Substitutions in a minibinder against AriR

The target is the two-component-system connector protein AriR from Escherichia.

Target sequence: MSMQSQGMNFEMNLYAYLNKYDSRLSEEKLAIDKAVRDLYLYNEHVDNKSIILKLLSFLSSADDIVEKDIIRNALEVVLIFTLDDI

Starting binder sequence: SDVEEIVQVAIDFARRRGLSEKIIKLFRKLRDILEHEKKPEGIGDLLIALMKAYVKKAYPPGSKEGQRIVSRFRKAIEARVAIVAARQAAAQ

Structure prediction before any mutation:
């Protein structure tokens, strides 16, 4: 099964999972949304690899401790979801 | 490479504790994803996030054993990250 054939299904399933989160985790959802929007901006496929790399890029350029923690939590959310797909 | 060095600590940790082959397989996948990543702190953060995600799936909420695994894993990864970071700084 090709990783590309799962791209649309991955995104739909990820956002279904994220919709379980309420306003207490809204910053993490915004970070993931920004990663997905950046991928669309550059015509890149949305999958677990591309989202993870984009979030790492945001983490690398973040200079605020709270922002870094939000991105770390966002990575954890994406990875929890990734474990369900394995 | 620095990625391989840090990820190997994660793999060895999982093997020594008899954790499922599933997380070892994921550490290998992250090694491939991270092959061009140069910042050891980011590599460490991702590996720790993956172990946290694994423990959330493998252990009940609030599990003491799950918490202990994450804490010891974080310490092992952060120790190696610090070594790699210091080595990179000395090379500049």
């Amino acid at each position: 099964m090709s990783m590309q054939s799962q791209g649309m299904n991955f995104e739909m399933n990820l956002y279904a999972y994220l919709n379980k989160y309420d306003s207490r985790l809204s910053e993490e959802k915004l970070a993931i949304d920004k990663a997905v929007r950046d991928l669309y901006l550059y015509n890149e496929h949305v999958d677990n690899k591309s989202i993870i790399l984009k979030l790492l890029s945001f983490l690398s350029s973040a200079d605020d401790i709270v922002e870094k923690d939000i991105i770390r939590n966002a990575l954890e959310v994406v990875l929890i979801f990734t474990l369900d797909d394995i | 490479s620095d990625v391989e060095e840090i990820v190997q600590v994660a793999i060895d940790f999982a093997r020594r504790r008899g954790l499922s082959e599933k997380i070892i397989k994921l550490f290998r996948k992250l090694r491939d994803i991270l092959e061009h990543e140069k910042k050891p702190e980011g590599i460490g953060d991702l590996l720790i996030a993956l172990m946290k995600a694994y423990v959330k799936k493998a252990y009940p909420p609030g599990s003491k054993e799950g918490q202990r695994i994450v804490s010891r894993f974080r310490k092992a990864i952060e120790a190696r990250v610090a070594i790699v970071a210091a080595r990179q700084a000395a090379a500049q």

All structures and binding effects described here come from computation, not from experiment.

The first candidate carries K22→F in the binder's second helix, and its predicted affinity is far lower than that of the starting design. The lysine hydrogen-bonds to the backbone of target L83 and rests against target I86, at the very end of AriR. A phenyl ring cannot donate that hydrogen bond, which may contribute, but the variant cannot be placed reliably on the target, so the cause is uncertain. The starting design remains the running best.

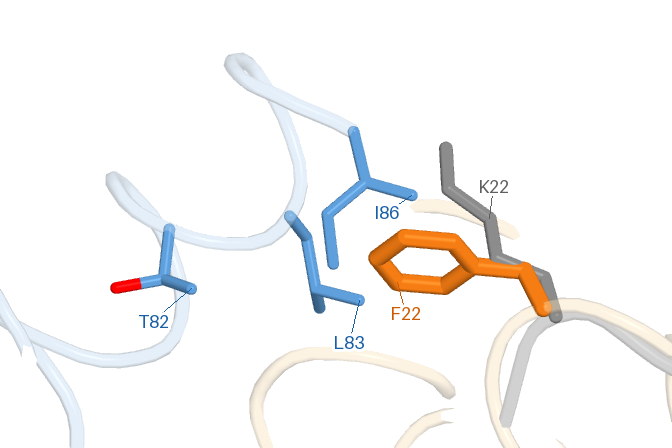
K22→F laid onto the earlier design's pose near target T82, L83 and I86, with the old side chain in gray, the new one in orange and target residues in blue. In every panel, a dashed line is a polar contact in that particular model; the description keeps to bonds found in a majority of the models.

G42→L, in the third helix, brings a large predicted gain in affinity. Glycine has no side chain and only grazes target L56, whereas leucine reaches across to lie against target L59 and S60. The likely benefit is that a nonpolar side chain now covers a stretch of target helix that glycine leaves open. Leucine also favors helical structure more than glycine does, which may help. This candidate becomes the running best.

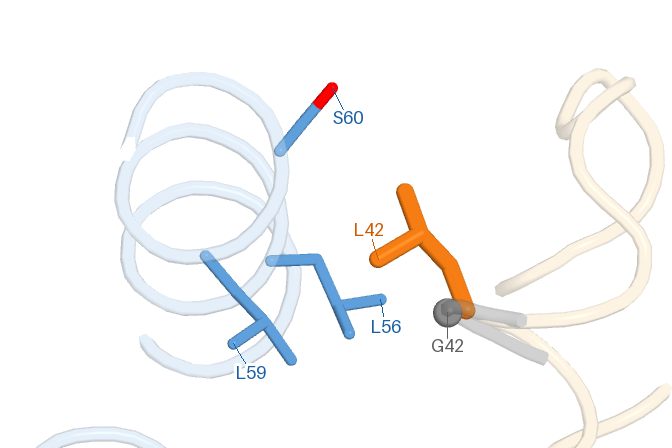
G42→L with target L56, L59 and S60.

With L42 in place, L50→F in the same helix leaves predicted affinity about where it was. Leucine contacts target L79, and phenylalanine keeps that contact while extending to target L83. This hydrophobic patch appears to accommodate the ring, but touching more of it brings no evident advantage, and the substitution is not kept.

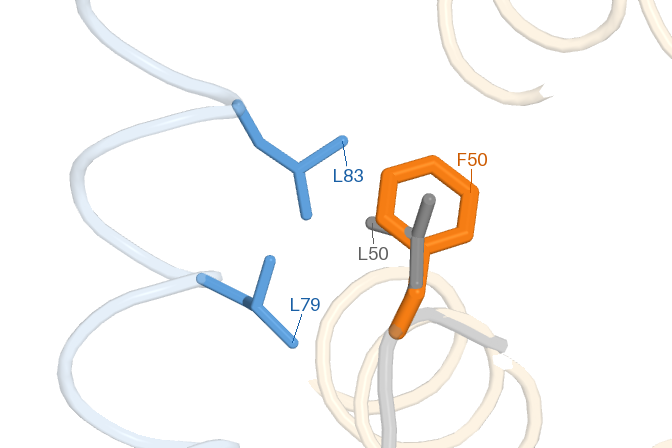
L50→F beside target L79 and L83.

Farther along the third helix, K56→N is predicted to bind about as tightly as the running best. The lysine's salt bridge to target E76 gives way to a contact between asparagine and target I80. Binder K22 also recovers its hydrogen bond to the target L83 backbone, which the running best lacks. These changes may offset one another, or the salt bridge may be worth little. K56 stays.

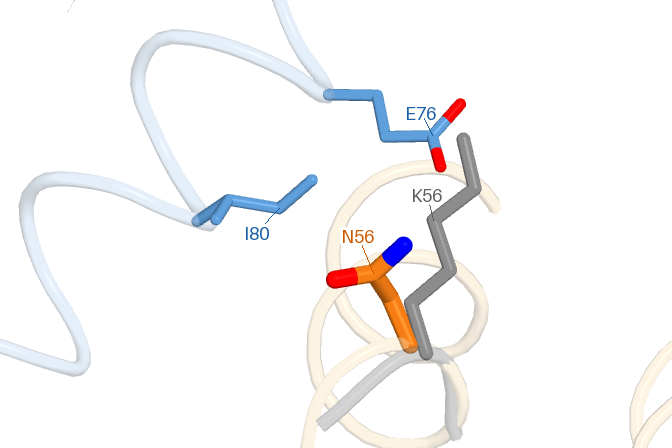
K56→N with target E76 and I80.

K52→E, one helical turn earlier, is predicted to destabilize the complex severely. The lysine lies against target E76 and forms a salt bridge with it, while the glutamate variant has no dependable bound structure to inspect. A reasonable inference is that reversing the charge turns attraction into repulsion between neighboring carboxylates. The running best keeps K52.

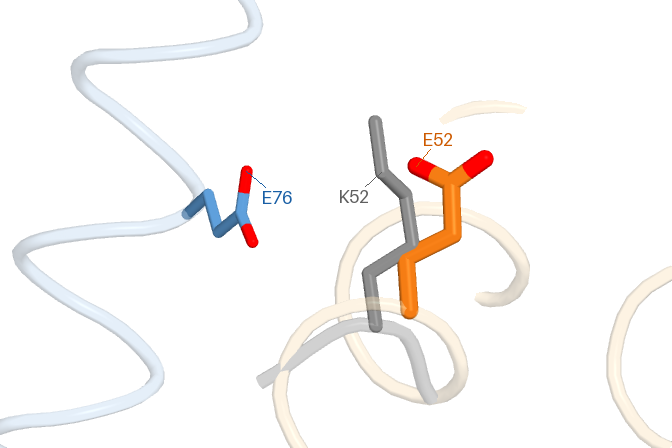
K52→E and target E76.

The next candidate makes the substitution L50→A in the third helix, and predicted affinity increases. Alanine only brushes target L79, where leucine was in full contact, but the second helix engages more closely: binder L26 picks up target L79 and T82, and binder K22 regains its hydrogen bond to the target L83 backbone. A smaller side chain may let that helix settle against AriR. Since phenylalanine carries no penalty here, this looks more like an alternative packing arrangement than a simple rule that bulk hurts. The running best now carries both G42→L and L50→A.

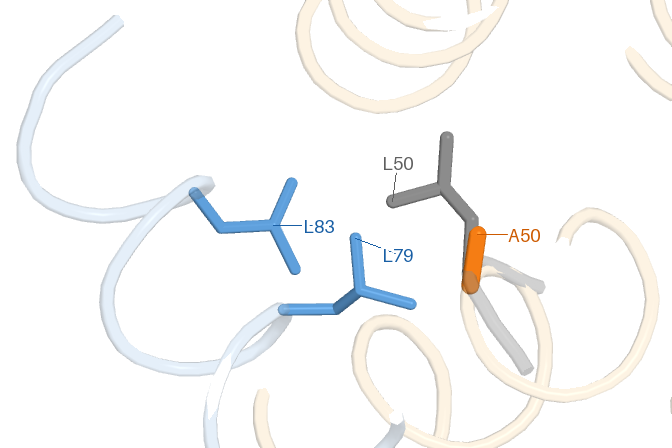
L50→A beside target L79 and L83.

Against this new running best, I33→V in the second helix makes no appreciable difference to predicted affinity. Isoleucine sits against target K49, I52 and L53. Valine, shorter by a carbon, holds on to K49 and L53 but no longer reaches I52. The smaller branched side chain seems to cover enough of this largely nonpolar surface, though it offers no advantage, and I33 is retained.

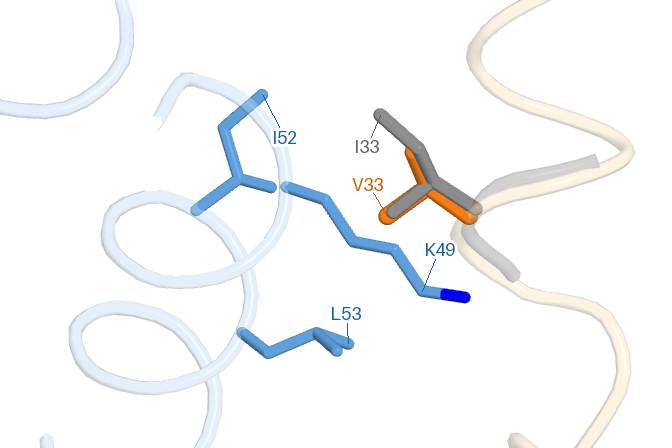
I33→V with target K49, I52 and L53.

With K29→Y, also in the second helix, predicted binding is essentially unchanged. The lysine lies against target N48 and T82. Tyrosine keeps T82 and trades the N48 contact for a hydrogen bond to the backbone of target K49. Nearby, binder K25 gains a contact with target I86 while binder L26 loses its contact with target T82. The exchanges appear to balance, and the tyrosine is not carried forward.

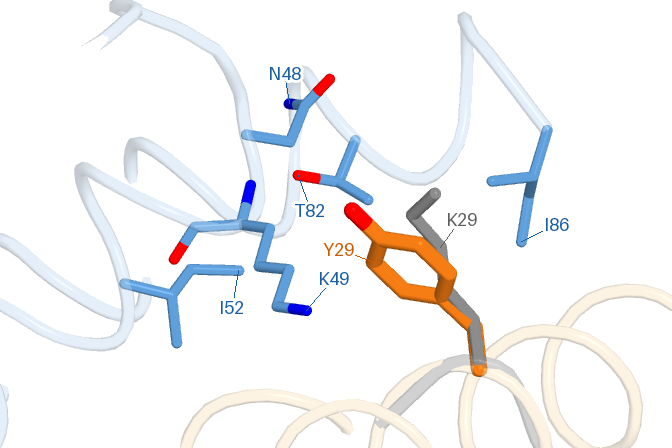
K29→Y among target N48, K49, I52, T82 and I86.

K52→Y, in the third helix, gives neither a predicted gain nor a predicted loss. Tyrosine still leans on target E76 but cannot form the salt bridge, and binder A49 loses contact with target L75 and E76. The comparison with K52→E is useful, although that candidate still had L50. Removing the positive charge is tolerated, so the earlier loss more probably comes from placing a negative charge beside target E76. The lysine remains.

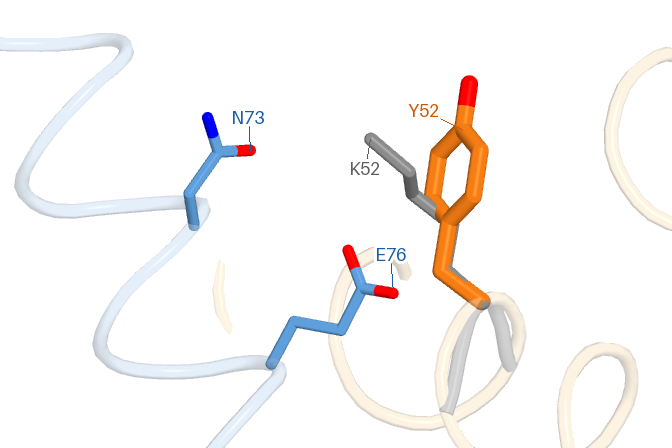
K52→Y with target N73 and E76.

In the fourth helix, R80→E leaves predicted affinity level with the running best. Neither the arginine nor the glutamate makes a persistent contact with AriR. This too is a charge reversal, but it lies away from the interface, which presumably explains why it matters so little. It is not adopted.

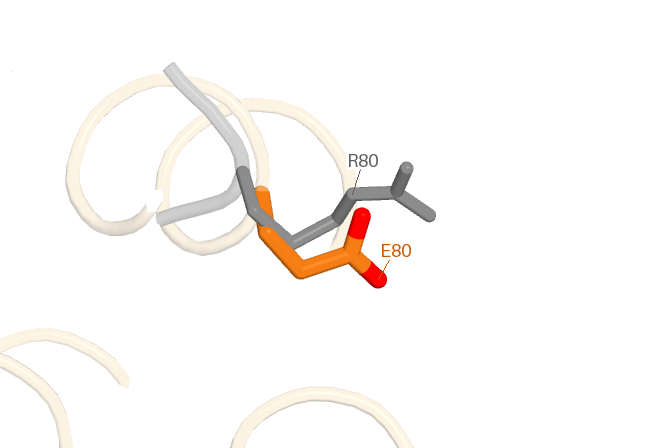
R80→E, with no target residue near enough to be drawn.

The candidate with D45→E, in the third helix, is predicted to bind about equally well. Aspartate contacts target L59 and R72 and forms a salt bridge with the arginine. The longer glutamate preserves the salt bridge and the L59 contact but no longer packs against R72. Binder L42 also loses touch with target L59, as binder L46 and A49 do with target L75. The conserved charge pair may be what counts, though the contacts do not explain why the lost packing costs so little. D45 is kept.

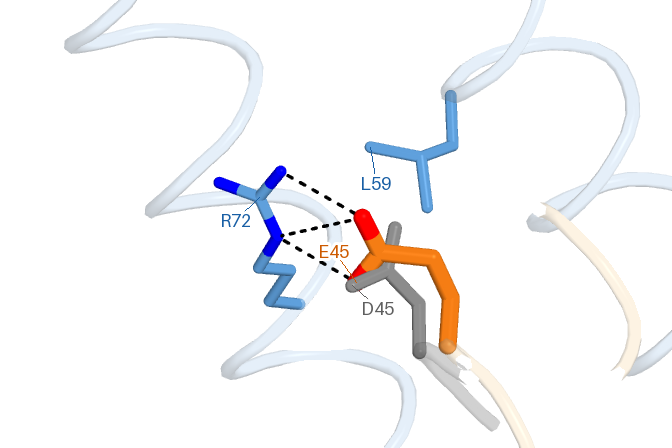
D45→E beside target L59 and R72.

K22→H, in the second helix, has little effect on predicted affinity. In the running best, the lysine hydrogen-bonds to the backbone of target L83 and I86, whereas histidine simply rests against I86. Those hydrogen bonds therefore seem dispensable, and their loss alone is a poor explanation for K22→F. A smaller, polar ring may suit the end of the target chain better than a phenyl ring, but histidine also has the support of L42 and A50, which phenylalanine did not. K22 stays.

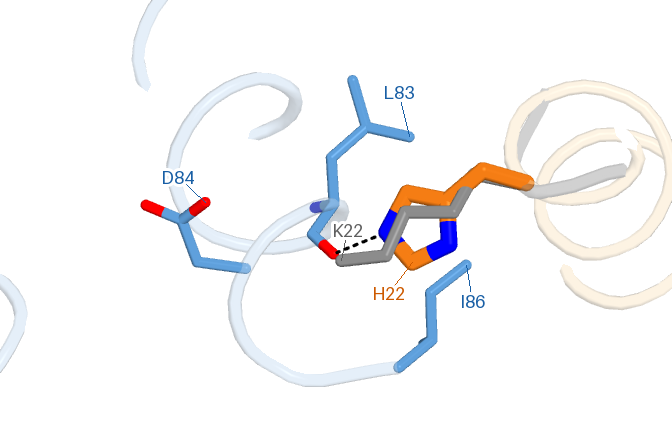
K22→H near target L83, D84 and I86.

Predicted affinity holds steady with K56→H in the third helix. Like asparagine at this position, histidine gives up the salt bridge to target E76 and contacts target I80 instead. The agreement suggests that this salt bridge is optional, perhaps because binder K52 already pairs with the same glutamate. The running best is unchanged.

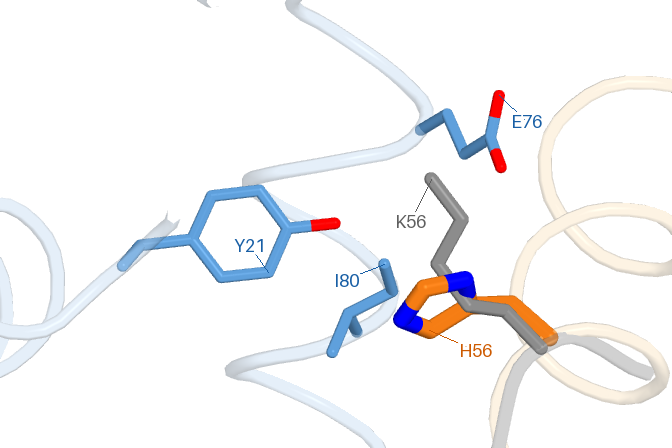
K56→H with target Y21, E76 and I80.

K39→D, in the loop between the second and third helices, is predicted neither to stabilize nor to destabilize the complex noticeably. The lysine hydrogen-bonds to target S60, and aspartate makes no lasting contact with the target. A hydrogen bond from a flexible side chain often gains little over one to water, which may be the case here. The loop keeps its lysine.

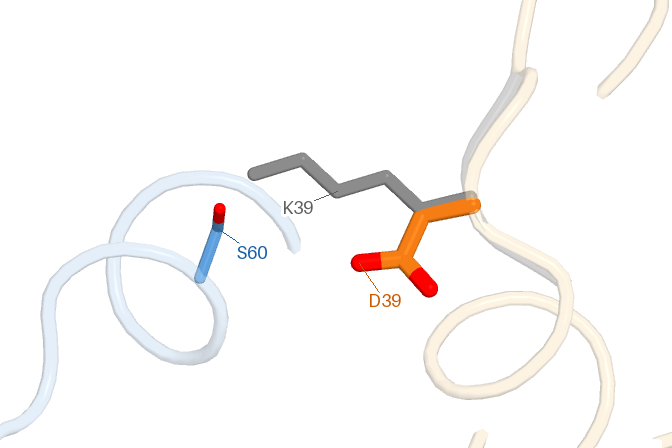
K39→D and target S60.

For K57→S, in the third helix, predicted affinity is much the same as for the running best. The lysine stretches across target I80 and L83 and forms a salt bridge with target D84, while serine makes only glancing contact with L83. Meanwhile binder K22 comes to lie against target L83, and binder K25 against target I86. These new contacts from the second helix may make up for what is lost. The serine is not taken forward.

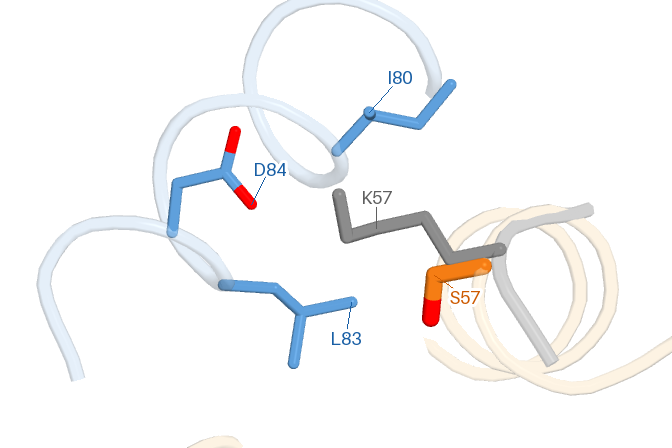
K57→S with target I80, L83 and D84.

I33→Y, in the second helix, yields a candidate with comparable predicted affinity. Tyrosine keeps the isoleucine's contacts with target K49 and I52 but exchanges target L53 for N48, and binder K29 loses its contacts with target N48 and T82. Taken with valine, this suggests a site that accepts side chains of quite different sizes when they offer some nonpolar surface. I33 remains in place.

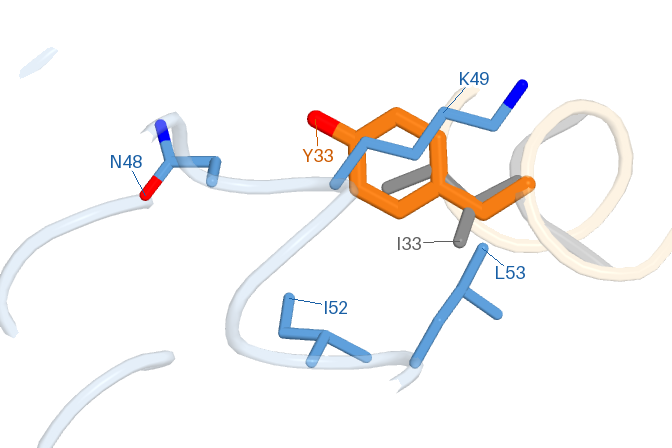
I33→Y among target N48, K49, I52 and L53.

The best design overall combines G42→L and L50→A. It is predicted to bind far more tightly than the starting design, and its interface is modelled with confidence.

Final binder sequence: SDVEEIVQVAIDFARRRGLSEKIIKLFRKLRDILEHEKKPELIGDLLIAAMKAYVKKAYPPGSKEGQRIVSRFRKAIEARVAIVAARQAAAQ

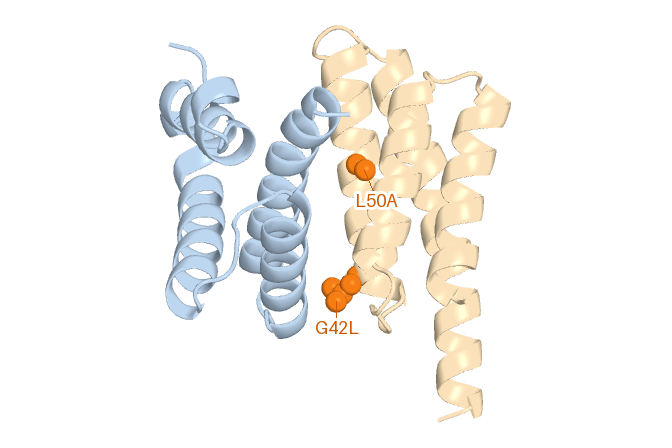
The whole final complex, with the target in pale blue, the binder in pale orange and the side chains from G42→L and L50→A as orange spheres.

The predictions favor a binder whose second and third helices cover the nonpolar helical surface of AriR. The clearest preference is for a hydrophobic side chain such as leucine, rather than glycine, at binder position 42, against target L59 and S60. Alanine is favored at position 50, apparently because it lets binder L26 reach target L79 and T82, while position 33 accepts isoleucine, valine or tyrosine. Binder L30, L46, A49 and A53 complete the modelled nonpolar core, around target I52, L56, L75, L79 and I80, although they, like L26, are not varied here.

Around that core, the predictions are compatible with either acidic residue at binder position 45, facing target R72, with lysine or tyrosine at 52, facing target E76, and with lysine or histidine at 22, near target I86. The polar contacts of binder K39, K56 and K57 can each be given up singly at little predicted cost. What the predictions argue against is a negative charge at position 52 and, at least in the starting design, phenylalanine at position 22.